The target was an FCP1 homology domain-containing protein from Nitrospirota, possibly a single domain of a longer chain. Its site combined helices, strands and loops, with nonpolar side chains lying among charged ones. The binder was a nanobody (VHH).

Target sequence: MKTVPILFHDIDGVLFGDYAGEFQLRPGVKSWLAWAHEHFELVWLTSWESERIKTLLKVLYCEKFRPDEDPPVFHHANWTKLENKVAWVQQAVQKLNGREWFWIDDDIGKFEPEIEAAGIPLTRCIQANPAGQDELTVIQSVLARRLAGLGTNVDGPEKDRAA

Starting nanobody: DVQLVESGGGLVQPGGSLRLSCAASGRTSSIDAMGWFRQAPGKEREFIGAIRWSDGSTYYALSEKGRFTISRDNSKNTLYLQMNSLRPEDTAVYYCAADEMGVIYSEEFVDYWGQGTLVTVSS

Every ranking came from a prediction of the interface, and the structures too were computed, not measured. Numbering runs sequentially along each chain, without an antibody scheme. Each step modified the reference, meaning the best design so far, and its changes were kept only if it ranked better.

At the start, the binder's CDR3 supplied most of the nonpolar contact. Met101 lay against target Trp88, Gln91, Ala92 and Lys95, Val103 against target Val43, His75 and Trp88, and Phe109 against target Ile6, Phe8, Ala92, Lys95 and Leu96. Binder Glu108 and Asp111 formed salt bridges with target Arg99 and Lys95, respectively.

Step 1 made Arg52→Thr in CDR2 with Gly102→Val and Glu108→Gly in CDR3, and ranked worse. Arg52 had rested on target His76, and Gly102 had grazed target His75. The variant could not be placed reliably, but glycine has no charge to offer target Arg99, so losing that salt bridge may have contributed.

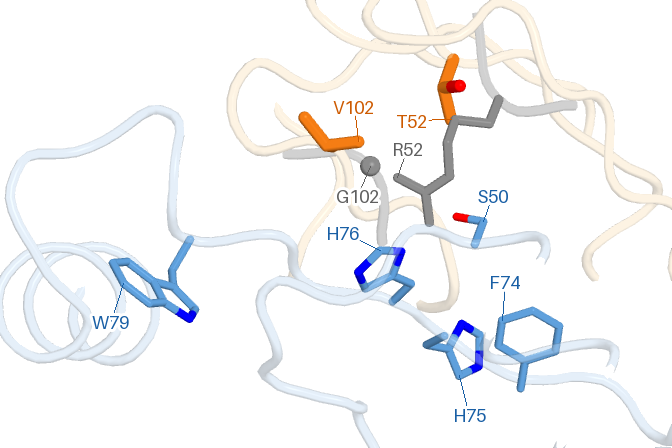
Gly102→Val and Arg52→Thr near target Ser50, His75 and His76, with old side chains gray, new ones orange and target residues blue. Here and below, any dashes link polar atoms that lie close in one sampled model; a bond that most other predictions lack is treated as absent in the text.

Step 2 combined Asp55→Tyr, Phe109→Trp and Asp111→Gln. It ranked worse, with no dependable pose. Tryptophan may have been too large for the space phenylalanine filled between target Ile6 and Leu96, and neutral glutamine could not keep the salt bridge to target Lys95.

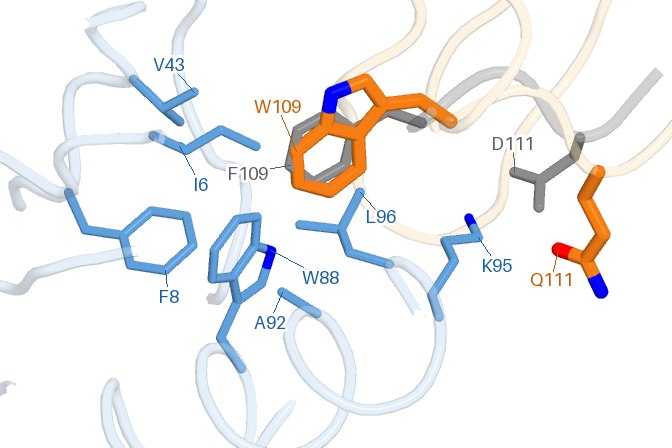
Phe109→Trp and Asp111→Gln with target Ile6, Phe8, Lys95 and Leu96.

With Arg52→Leu, Gly102→His and Ser106→Ala, step 3 also ranked worse. Ser106 had only brushed target Glu41 and Arg99, and the new contacts were uncertain. A histidine ring in place of glycine could have crowded the loop or restricted its backbone.

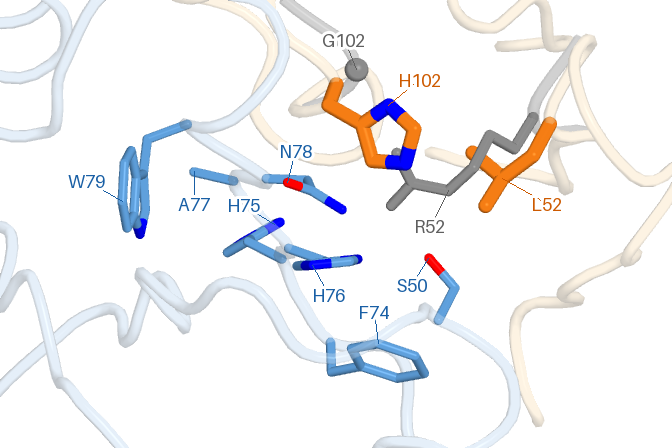
Arg52→Leu and Gly102→His beside target Ser50, His75, His76 and Asn78.

Step 4 put Arg52→Leu, Asp55→Thr and Thr58→Tyr into CDR2 and ranked worse. Thr58 had hydrogen-bonded to target Lys54 through its backbone, which tyrosine could in principle also do. Without a trustworthy pose, the contacts did not explain the decline.

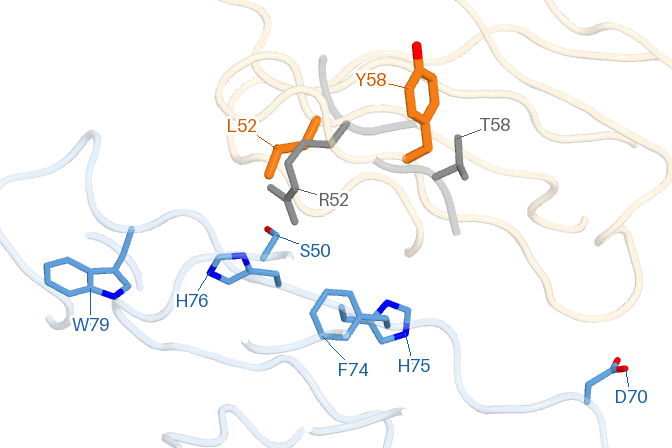
Arg52→Leu and Thr58→Tyr with target Asp70, Phe74 and His76.

Ser54→Met, Thr58→Asn and Met101→Glu followed in step 5, which ranked far worse and gave no settled placement. Ser54 had had no regular partner. The likelier cost was at position 101, where a carboxylate, expensive to strip of water, replaced a nonpolar chain lying on target Trp88 and Ala92.

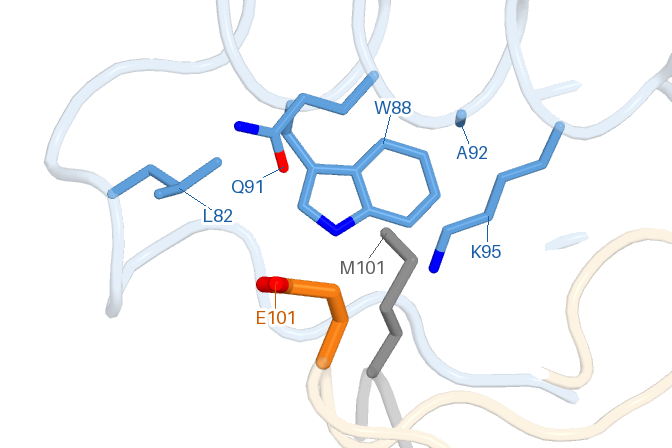
Met101→Glu against target Trp88, Gln91, Ala92 and Lys95.

Step 6, carrying Arg52→Asn, Asp55→Asn and Phe109→Tyr, ranked far worse. Its pose was unresolved. Tyrosine would have brought a hydroxyl into the largely nonpolar surroundings of Phe109, perhaps with no partner for it, though the CDR2 changes could have shared the blame.

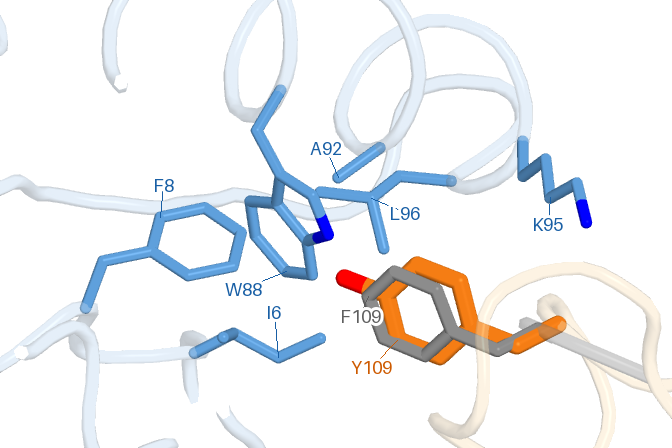
Phe109→Tyr among target Ile6, Phe8, Ala92 and Leu96.

Step 7 made Met101→Leu, Val103→Pro and Tyr105→Arg in CDR3. It ranked better and became the reference. Leu101 kept methionine's packing partners, while its backbone gained hydrogen bonds to target Trp88 and the backbone of target Asn78. Pro103 sat on target Val43, His75 and Trp88, as valine had. Where Tyr105 had merely skimmed the surface, Arg105 lay on target His75 and hydrogen-bonded to the backbone of target Pro72.

Elsewhere, the binder's Ile31 backbone, Ser57 and Ser106 gained hydrogen bonds to target Lys81, Glu51 and Glu41, respectively. Proline may have held the loop in a shape suited to the site, but no single change could be credited.

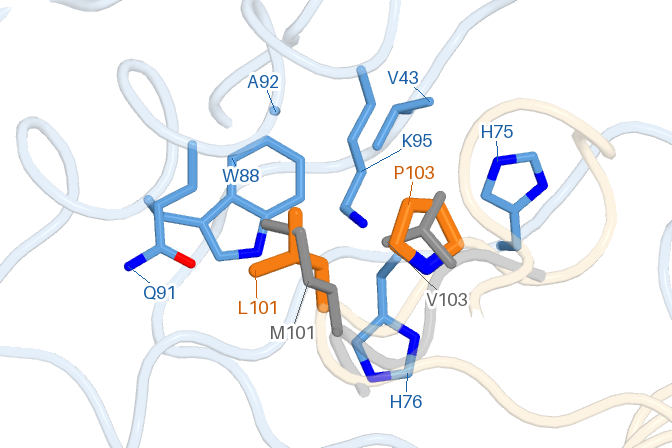
Met101→Leu and Val103→Pro with target Val43, His75, Trp88 and Ala92.

Step 8 added Asp55→Gln, Ser57→Tyr and Pro103→Thr, and ranked far worse than the new reference. Asp55 and Ser57 had hydrogen-bonded to target Ser50 and Glu51. No reliable pose emerged, but longer side chains may have spoiled those bonds, and threonine would have been more polar and less rigid than proline.

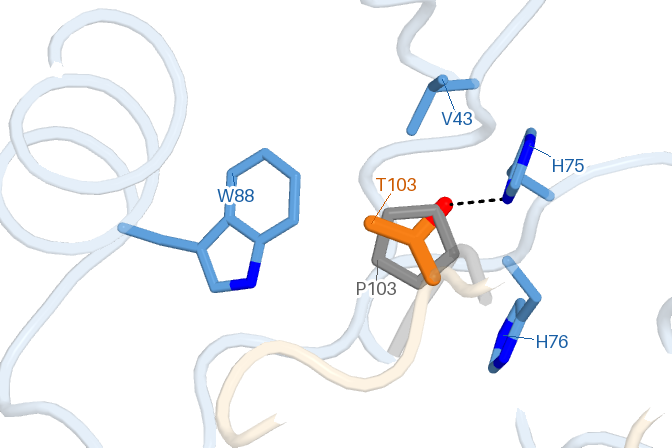
Pro103→Thr beside target Val43, His75, His76 and Trp88.

In step 9, Ser30→Trp and Ile31→Trp in CDR1 came with Pro103→Trp, and the design ranked far worse. Ser30 and Ile31 had sat by target Lys81. The new contacts could not be established, although an indole plausibly overfilled the place where proline's small ring had met target Val43 and Trp88.

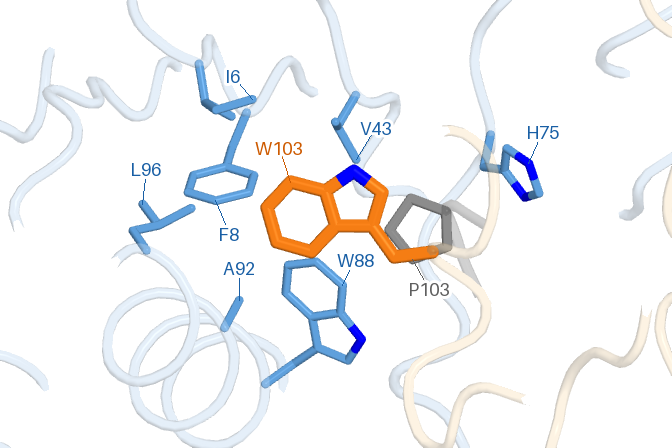
Pro103→Trp with target Phe8, Val43, His75 and Trp88.

Arg52→Asn, Arg105→Leu and Ser106→Thr made up step 10, which ranked far worse. In the reference, Arg52 hydrogen-bonded to target Ser50 and His76, whereas the shorter asparagine scarcely reached Ser50. Leu105 lay against target Ile6, Val43 and His75 but gave up the bond to Pro72. Thr106 leaned on target Arg99 instead of bonding to Glu41. The pose shifted, and binder Asp32 left target Asn78 for Lys81. The added nonpolar contact apparently did not repay the disturbed hydrogen bonds.

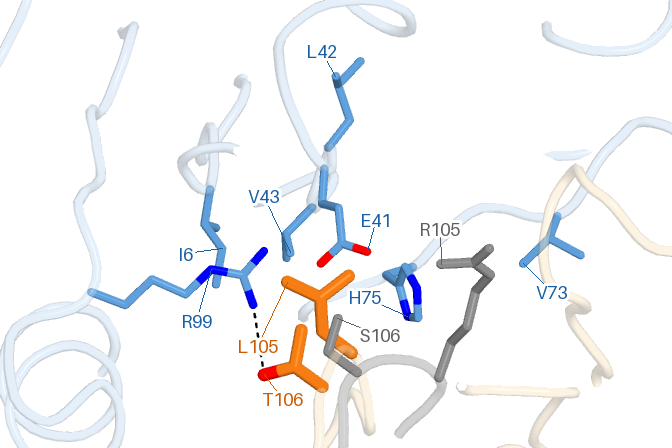
Arg105→Leu and Ser106→Thr near target Ile6, Glu41, Val43 and Arg99.

Step 11 tried Arg52→Asn, Asp99→Asn and Arg105→Pro, and ranked worse. Asn99 gained a hydrogen bond to target Lys95, and Pro105 rested on target Val43 and His75. However, the bonds made by the arginines were gone, and the binder shifted again, losing its Ile31 backbone bond to target Lys81. Those losses probably outweighed the gains.

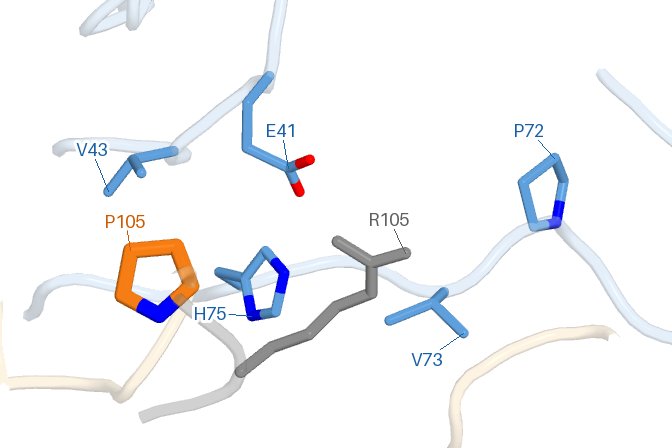
Arg105→Pro with target Val43, Pro72 and His75.

After Thr58→Ser, Gly102→Arg and Pro103→Leu, step 12 ranked far worse and could not be positioned with confidence. Gly102 had lightly touched target His76, next to proline's packing site. Larger side chains at both positions may have distorted this compact stretch of CDR3.

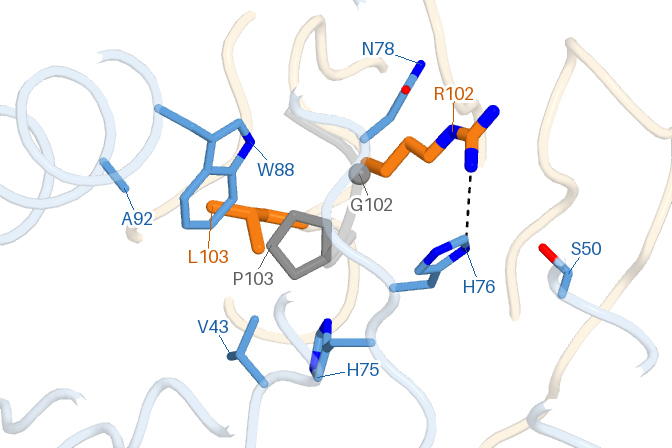
Pro103→Leu and Gly102→Arg near target Val43, His75, His76 and Trp88.

Step 13 brought Arg52→Thr, Ser57→Asp and Glu100→Asp. It ranked worse. Thr52 only grazed target Ser50, and Asp100 hardly reached target Lys95. Asp57 lay against target Ser50 without serine's hydrogen bond to target Glu51, possibly because the carboxylates repelled each other. Binder Arg105 also lost its bond to target Pro72.

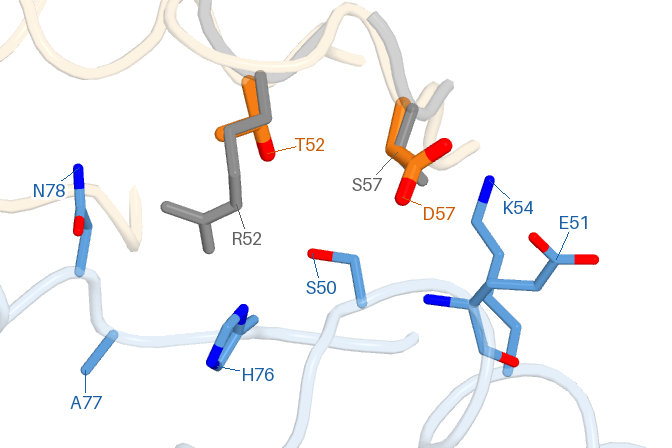
Ser57→Asp and Arg52→Thr with target Ser50, Glu51 and His76.

The changes in step 14 were Tyr59→Val, Gly102→Ala and Arg105→Leu, and the result ranked far worse. Tyr59 and Arg105 had both lain against target His75. The new pose was uncertain, but valine lacks tyrosine's reach, and leucine's side chain cannot donate a hydrogen bond. Even alanine may have been too much at position 102.

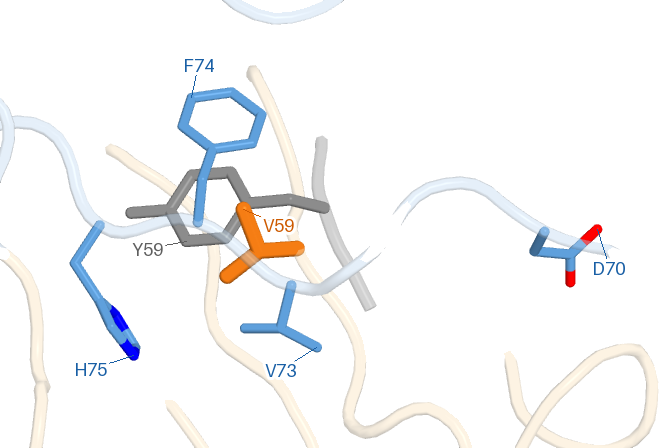
Tyr59→Val beside target Asp70, Val73, Phe74 and His75.

Step 15 introduced Leu101→His, Gly102→Gln and Asp111→Gln, and ranked far worse, leaving no credible pose. Polar histidine probably suited the target's Trp88 and Ala92 surface less well than leucine. The flexible glycine and the charge pairing with target Lys95 were removed at the same time.

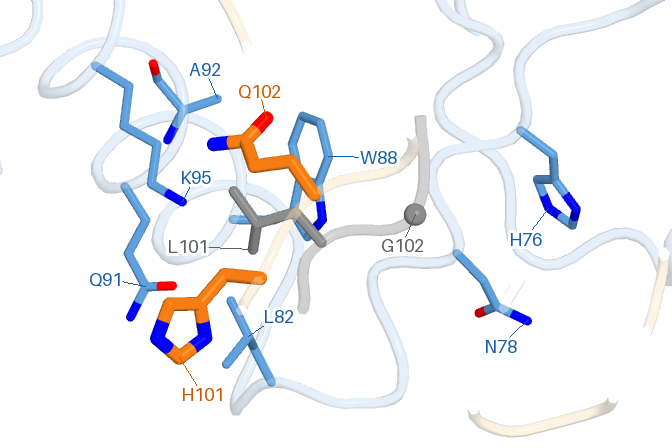
Leu101→His and Gly102→Gln with target Asn78, Trp88, Ala92 and Lys95.

Step 16 combined Arg52→Asp, Ile104→Leu and Val110→Tyr. It ranked better and replaced the reference. Leu104 settled against target Val43, where isoleucine had made no lasting contact, perhaps because leucine branches farther from the backbone. Tyr110, like valine, had no steady partner. Asp52 only brushed target Ser50, giving up arginine's hydrogen bonds, but binder Tyr59 now bonded to Ser50 and lay along target Lys54.

Binder Ser106 also gained a bond to target Arg99, while binder Asp32 and Ser57 lost theirs to target Asn78 and Glu51. Arg52 was therefore replaceable in this combination, possibly because other contacts compensated, though the contribution of each change remained unknown.

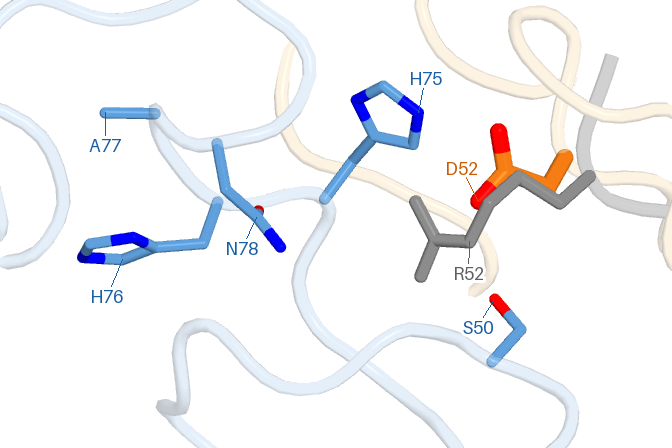
Arg52→Asp near target Ser50, His75, His76 and Asn78.

The step 16 design was the best overall. It ranked far better than the start, with a confidently predicted interface, and carried Arg52→Asp, Met101→Leu, Val103→Pro, Ile104→Leu, Tyr105→Arg and Val110→Tyr.

Final nanobody: DVQLVESGGGLVQPGGSLRLSCAASGRTSSIDAMGWFRQAPGKEREFIGAIDWSDGSTYYALSEKGRFTISRDNSKNTLYLQMNSLRPEDTAVYYCAADELGPLRSEEFYDYWGQGTLVTVSS

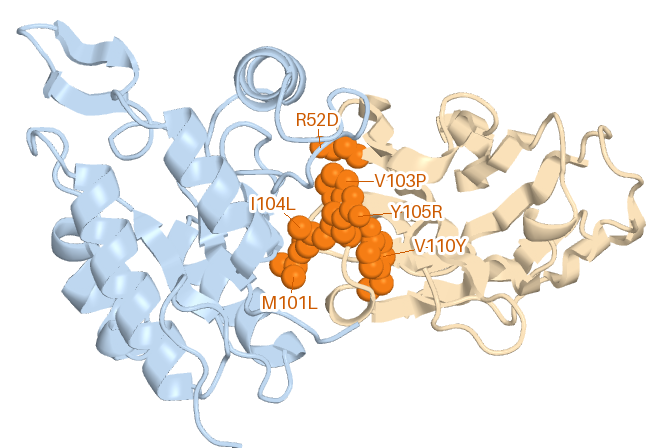
The whole final complex, with the target pale blue, the binder pale orange and side chains that differ from the start as orange spheres.

The predictions favored a CDR3 with nonpolar side chains of moderate size: Leu101 on the target helix bearing Trp88 and Ala92, Leu104 on target Val43, and Phe109 among target Ile6, Ala92 and Leu96. Around these they favored acidic residues facing basic ones, with binder Asp32, Glu108 and Asp111 paired to target Lys81, Arg99 and Lys95. Hydrogen bonds ran from binder Ser106 to target Glu41 and Arg99, from binder Asp55 and Tyr59 to target Ser50, and from the binder's Thr58 backbone to target Lys54.

The predictions also favored keeping Gly102, Pro103 and Arg105, perhaps for loop shape, since these were not among the main contacts of the final interface. They disfavored designs with a polar or charged residue at binder position 101, a side chain at 102, bulk or a hydroxyl at 103, a larger or more polar ring at 109, or no negative charge at 108 or 111. Because the changes always came in groups, each of these preferences remained an inference.